Scientist: The target is a reactive intermediate/imine deaminase from Cytophagales: MKRILFTLFACSLALAGYAQTSSTPPATPPYTDAVEASGLLFVSGQIGRLNGQLVTDSFEAEAHQVMKNVEQILKKRGLSCNDLVNVTIYLTDMRNYGKINDVYRTYFTGQKPLPARVCVAVKELPFNANVEIAGVAAMAK

The starting binder is a nanobody, numbered sequentially rather than by an antibody scheme: DVQLQASGGGSVQAGGSLRLSCVASQNDSAPNITGWYRQVPGSQRERVALIISKEHNEAGSVEGRFTISRDNAKNSIYLQMNNLKPEDSAVYYCRAPGSDKYWGQGTQVTVSS

Modelled complex:
């Protein structure tokens, strides 16, 4: 059979393709990236993943990726980080408080008040992340 | 806080290039984190590039046409803008964390069709 002749090449492609081209869809996560309610957009907590991988070059690079992920969710609704009104920051190490503030500030351009905010330390975050950020944005009238 | 001065704006034809400079106003080192921003009149300012460490540069965005870089010897941060389009016409600013209340005057970039 044609499948037996290409088995080694097709098995490599089929194993990689089987893992990637399986007809079984990926499990739907038990949350939505953002939910609109009562003129507010609730943004799910974001970690510093890009293309399924945690950014690990530095805390600042990870934090930047977190903020980009938040920004991309807001942009889908025609919003920017300046529309955030509430932000929760989770760190695994409060020694990164200065570093997260430095990156965080670069996403706001002074057109609106900065969000109300909390920053707390937690024992662990998913995928060994060092920072996670959730937010609430005000939608345009 | 370190104040930064943006310069190097001007008029250019579409498809041209400009390099903007960002220099600390004193003998201080350029900050580890610095962003380039632009504002078209009537719009919010937007971030167009960010450098996040001396060792890690974020490649500029805007369709891959803008690149941020650092020259420690000159204590300067640059925004290289290539293949400029009329919609890139704006006032450009550079800013560091801790200077977020002070934008300075910026530098005007005007791209004619």

Where does it sit?

Colleague: On a helical surface including the target's His64, Lys68 and Asp102 to Tyr107, and on the adjoining loop around Thr109. Every structure and binding outcome here is computed, not measured. Each mutant is compared with the template, the best design so far.

Scientist: What about glutamate 58 to lysine in the binder's CDR2, with proline 97 to isoleucine and aspartate 100 to valine in CDR3?

Colleague: That mutant underperforms in silico, with no reliable pose. In the template, Glu58 grazes the target's His64 and Lys68, Pro97 rests on Asp102, and Asp100 pairs with Arg105. Valine cannot make that salt bridge, but the three effects are inseparable.

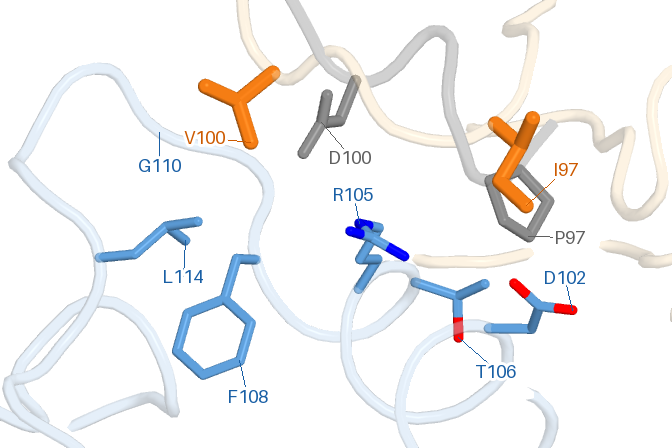
Proline 97 to isoleucine and aspartate 100 to valine near the target's Asp102 and Arg105, with old side chains gray, new ones orange and target residues blue. Dashes in these pictures mark polar contacts in a single prediction; the discussion ignores those that don't recur across predictions.

Scientist: And isoleucine 33 to serine, in CDR1?

Colleague: It ranks lower. Ile33 packs against the target's Asp102, and small, polar serine probably fills that space poorly, though its placement is uncertain.

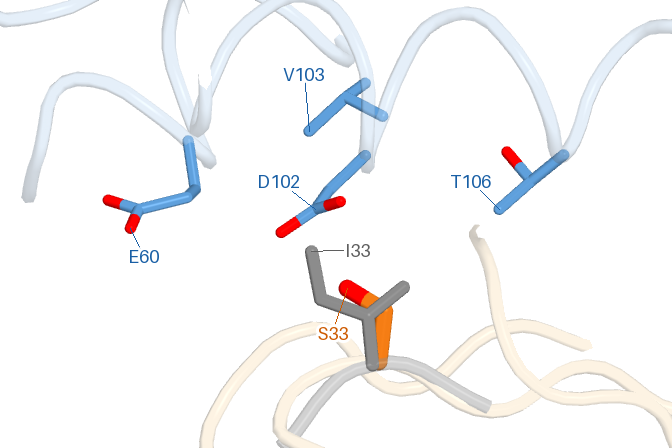
Isoleucine 33 to serine, overlaid on the template's pose by the target's Asp102 and Thr106.

Scientist: Isoleucine 52 to valine, arginine 95 to threonine and aspartate 100 to serine together?

Colleague: A predicted loss, without a dependable pose. All three shorten contacting side chains: Ile52 lies against the target's Ala61 and His64, Arg95 hydrogen-bonds to Phe108's backbone, and Asp100 pairs with Arg105. Any could be responsible.

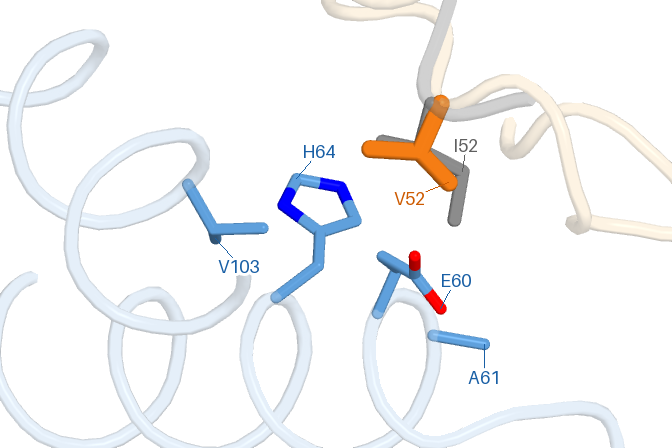
Isoleucine 52 to valine near the target's Ala61 and His64.

Scientist: How does proline 31 to leucine fare?

Colleague: It comes out far behind in the prediction. Pro31 has no lasting target contact and the mutant has no clear pose, so contacts don't explain it. Proline's rigidity may shape CDR1.

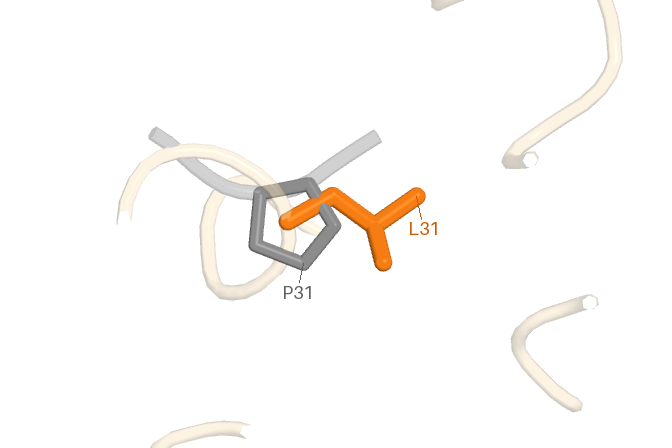
Proline 31 to leucine, with no target residue close enough to draw.

Scientist: Proline 97 to tyrosine?

Colleague: This is predicted to bind more weakly. A large aromatic ring may not fit where Pro97 meets the target's Asp102, but no trustworthy pose shows that.

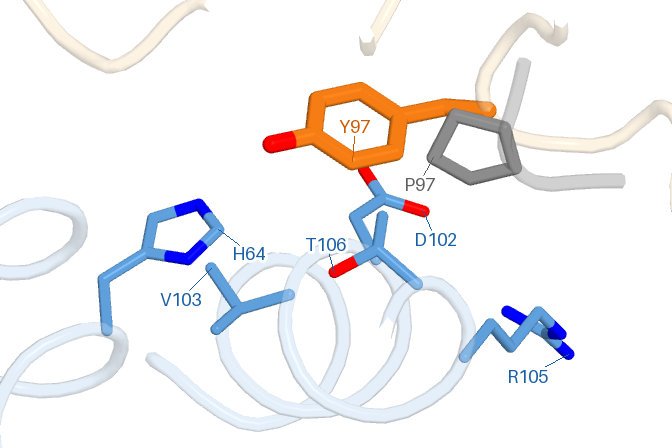
Proline 97 to tyrosine near the target's Asp102, Arg105 and Thr106.

Scientist: What of histidine 56 to glutamine, in CDR2?

Colleague: It ranks lower. His56 only brushes the target's Asp57 and Ala61, and the mutant cannot be placed confidently, so the cause is unclear.

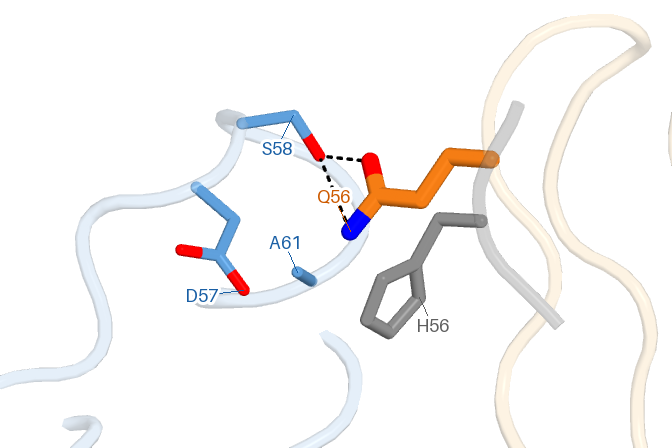
Histidine 56 to glutamine beside the target's Asp57 and Ala61.

Scientist: Suppose we combine asparagine 57 to aspartate, proline 97 to isoleucine and lysine 101 to aspartate.

Colleague: That is a large predicted gain, and all three enter the template. The binder's position 57, previously without stable contact, now lies against the target's His64 and forms a salt bridge with Lys68. Position 97 shifts its packing from Asp102 to Arg105, while 101 has no steady partner before or after.

Elsewhere, the binder's Asn32 gains a hydrogen bond to the target's Asp102 and Gln44 packs against Asn82, while Arg45 loses a backbone hydrogen bond to Thr109 and Ile52 leaves Ala61. Added negative charge plausibly suits Lys68 and Arg105, but no single mutation can take the credit.

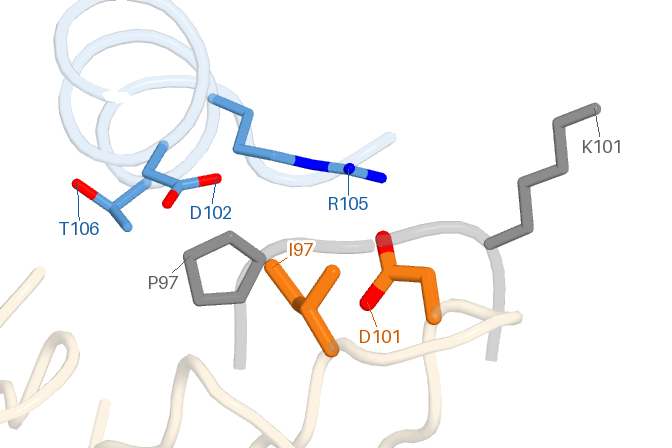
Proline 97 to isoleucine and lysine 101 to aspartate near the target's Asp102, Arg105 and Thr106.

Scientist: Then isoleucine 33 to asparagine, isoleucine 52 to valine and aspartate 57 to glycine?

Colleague: The mutant ranks far lower and has no convincing pose. In this template, Ile33 touches the target's Asp102 and Thr106, and Ile52 touches His64, Asp102 and Val103. Both lose hydrophobic surface, and glycine cannot pair with Lys68, so the blame may be shared.

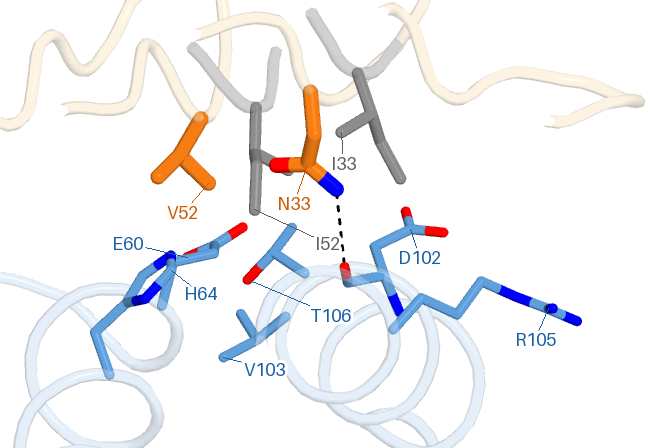
Isoleucine 33 to asparagine and isoleucine 52 to valine near the target's His64, Asp102 and Thr106.

Scientist: Isoleucine 33 to methionine?

Colleague: A large predicted loss, with the pose unresolved. Methionine is hydrophobic too, so packing against the target's Asp102 and Thr106 may need isoleucine's compact, branched shape.

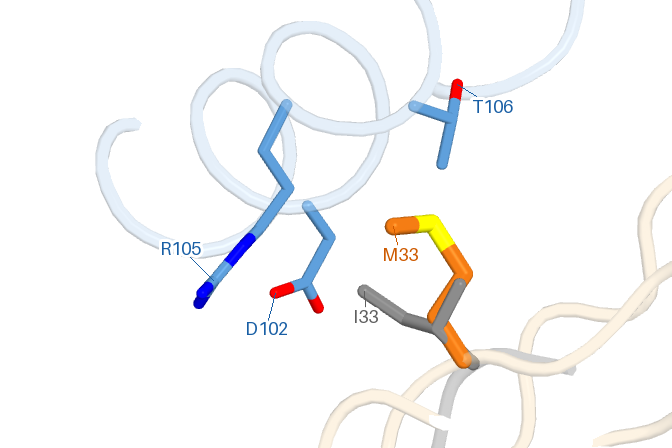
Isoleucine 33 to methionine, overlaid on the template's pose near the target's Asp102, Arg105 and Thr106.

Scientist: What happens with serine 99 to glycine, in CDR3?

Colleague: It outperforms the template in silico and replaces it. Ser99 has no consistent contact, whereas Gly99's backbone hydrogen-bonds to the target's Asp102. Glycine's flexibility probably lets the loop turn toward that carboxylate.

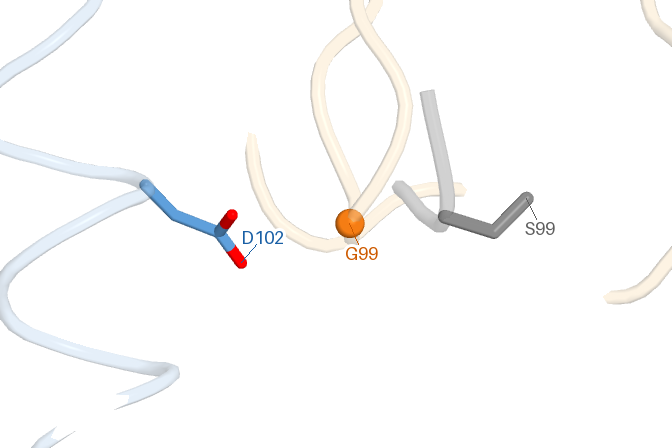
Serine 99 to glycine by the target's Asp102, with the old binder overlaid on the new pose.

Scientist: And next door, glycine 98 to arginine?

Colleague: It is predicted to bind much more weakly. Gly98 skims the target's Asp102, but arginine finds no stable partner despite its opposite charge. The binder's Gln44 also loses a hydrogen bond to the target's Ser80. The loop may need glycine's small size or flexibility.

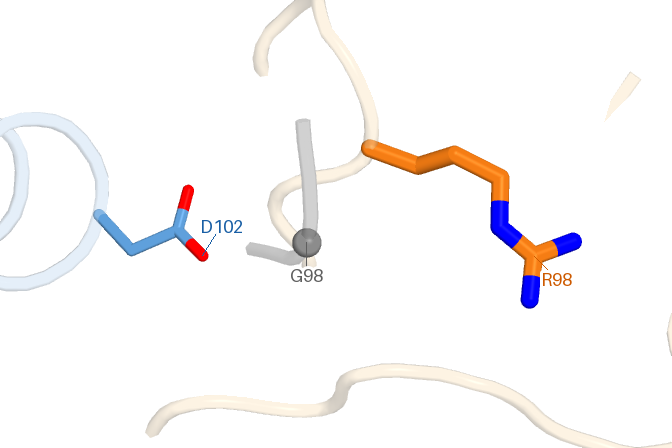
Glycine 98 to arginine near the target's Asp102.

Scientist: Aspartate 101 to tyrosine?

Colleague: That falls far behind in the prediction. In the current template, Asp101 has a salt bridge to the target's Arg105; tyrosine merely grazes Arg105 and Leu114. The binder's Thr34 and Leu50 gain packing, but Ile33 loses Asp102, Val103 and Thr106. The charge pair may help seat the whole binder.

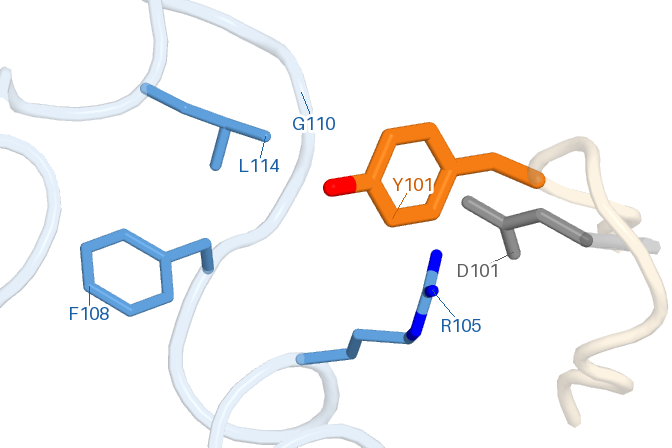
Aspartate 101 to tyrosine near the target's Arg105 and Leu114, with the old binder overlaid on the new pose.

Scientist: How about glutamate 55 to leucine, in CDR2?

Colleague: It comes out ahead in the prediction and is carried forward. Glu55 has no regular partner, while leucine settles against the target's Ala61 and His64. A methyl group and a ring face likely suit a nonpolar neighbor better than a charged one.

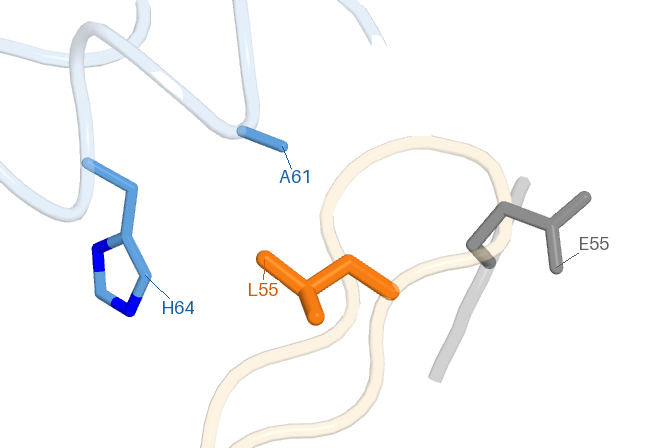
Glutamate 55 to leucine by the target's Ala61 and His64.

Scientist: Isoleucine 33 to phenylalanine?

Colleague: It underperforms badly in silico. Ile33 now touches the target's Asp102, Val103 and Thr106, and phenylalanine keeps only Thr106. Considering serine and methionine too, shape seems to matter beyond hydrophobicity.

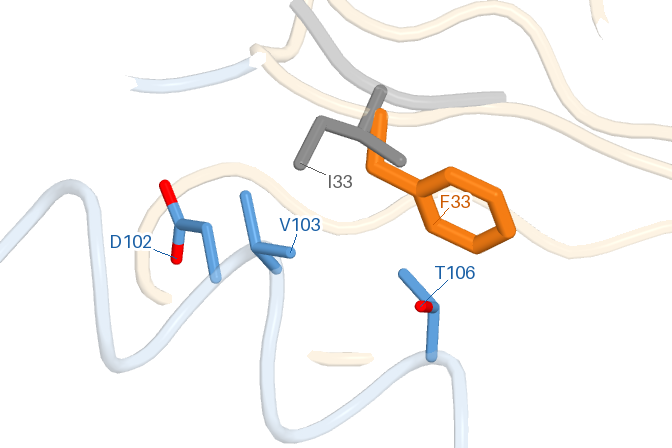
Isoleucine 33 to phenylalanine near the target's Asp102, Val103 and Thr106.

Scientist: And isoleucine 52 to histidine?

Colleague: It ranks much lower. Ile52 packs against the target's Glu60 and His64; histidine instead hydrogen-bonds to His64 and touches Asp102 and Val103. The binder's Leu55 picks up Glu60, but its Asp57 loses a hydrogen bond to His64, Ile33 loses Val103, and Ile97 loses Asp102. The new bond apparently comes at its neighbors' expense.

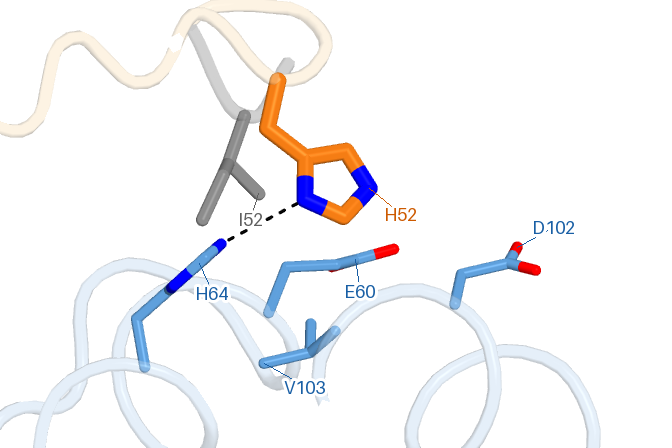
Isoleucine 52 to histidine among the target's Glu60, His64, Asp102 and Val103.

Scientist: What does isoleucine 97 to aspartate do?

Colleague: It brings a large predicted loss and no credible pose. Ile97 lies across the target's Asp102, Arg105 and Thr106. Aspartate offers less packing surface and may be repelled by Asp102, despite the nearby arginine.

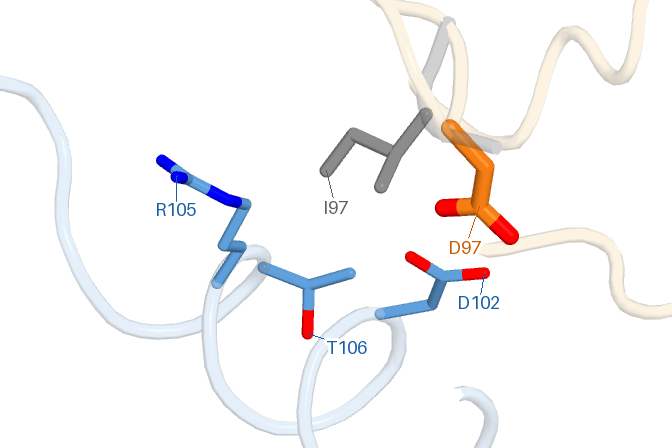
Isoleucine 97 to aspartate, overlaid on the template's pose near the target's Asp102, Arg105 and Thr106.

Scientist: Aspartate 57 to proline?

Colleague: Predicted binding is much weaker. The binder's Asp57 packs against and hydrogen-bonds to the target's His64, and pairs with Lys68. Proline keeps none of this, and a new hydrogen bond from the binder's Glu58 to His64 apparently cannot compensate.

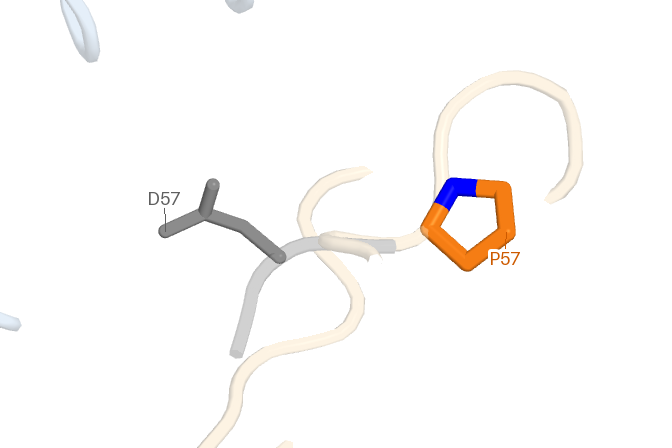
Aspartate 57 to proline, with the old binder overlaid on the new pose and no target residue close enough to draw.

Scientist: Glutamate 58 to tyrosine?

Colleague: It ranks higher and becomes the template. Neither residue holds a target contact. The binder's Asp101 gains packing against the target's Arg105, but that hardly explains the result.

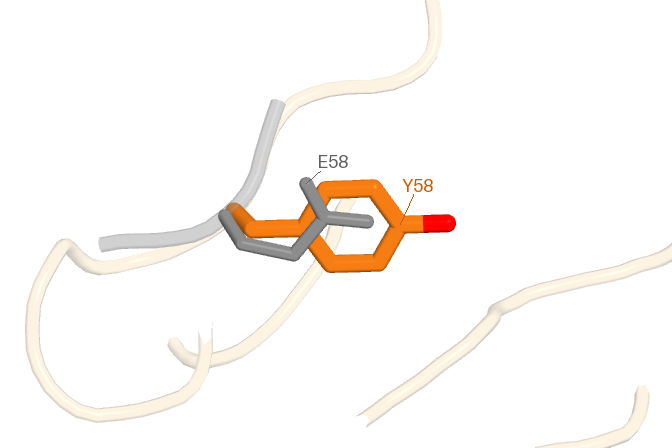
Glutamate 58 to tyrosine, with no target residue close enough to draw.

Scientist: Which design is best overall?

Colleague: That one, carrying Leu55, Asp57, Tyr58, Ile97, Gly99 and Asp101. It has a confidently modelled interface and is predicted to bind far more tightly than the start: DVQLQASGGGSVQAGGSLRLSCVASQNDSAPNITGWYRQVPGSQRERVALIISKLHDYAGSVEGRFTISRDNAKNSIYLQMNNLKPEDSAVYYCRAIGGDDYWGQGTQVTVSS

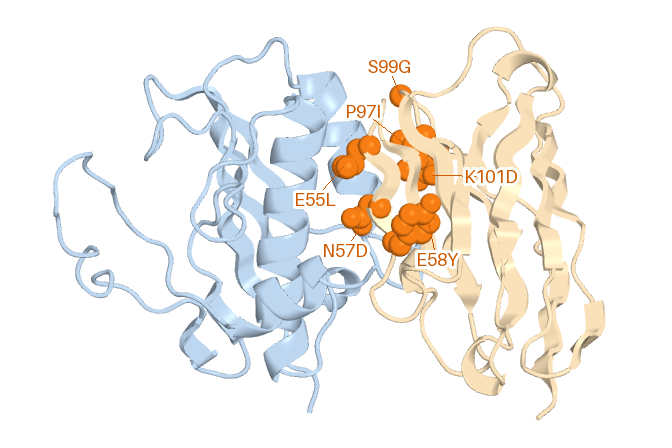
The final complex, with the target pale blue, the binder pale orange and side chains that differ from the start as orange spheres.

Scientist: So what does this target want from a binder?

Colleague: The predictions favor branched hydrophobic side chains along its helices: Ile33 and Ile97 around the target's Asp102 and Thr106, and Ile52 and Leu55 around His64. They favor aspartates at binder positions 57 and 101, facing Lys68 and Arg105, and glycines at 98 and 99 near Asp102. Pro31, His56 and Tyr58 are preferred for less clear reasons.

The binder's Arg95 hydrogen-bonds to the target's backbone at Arg105 and Phe108. Its framework contributes too, though untested by mutation: Arg47 pairs with the target's Glu71, Gln44 bonds to Ser80 and Asn82, and Tyr37, Arg45 and Trp103 surround Thr109.

The predictions argue against aromatic or polar replacements at 33, 52 and 97, methionine at 33, arginine at 98, and giving up the salt bridges at 57 and 101.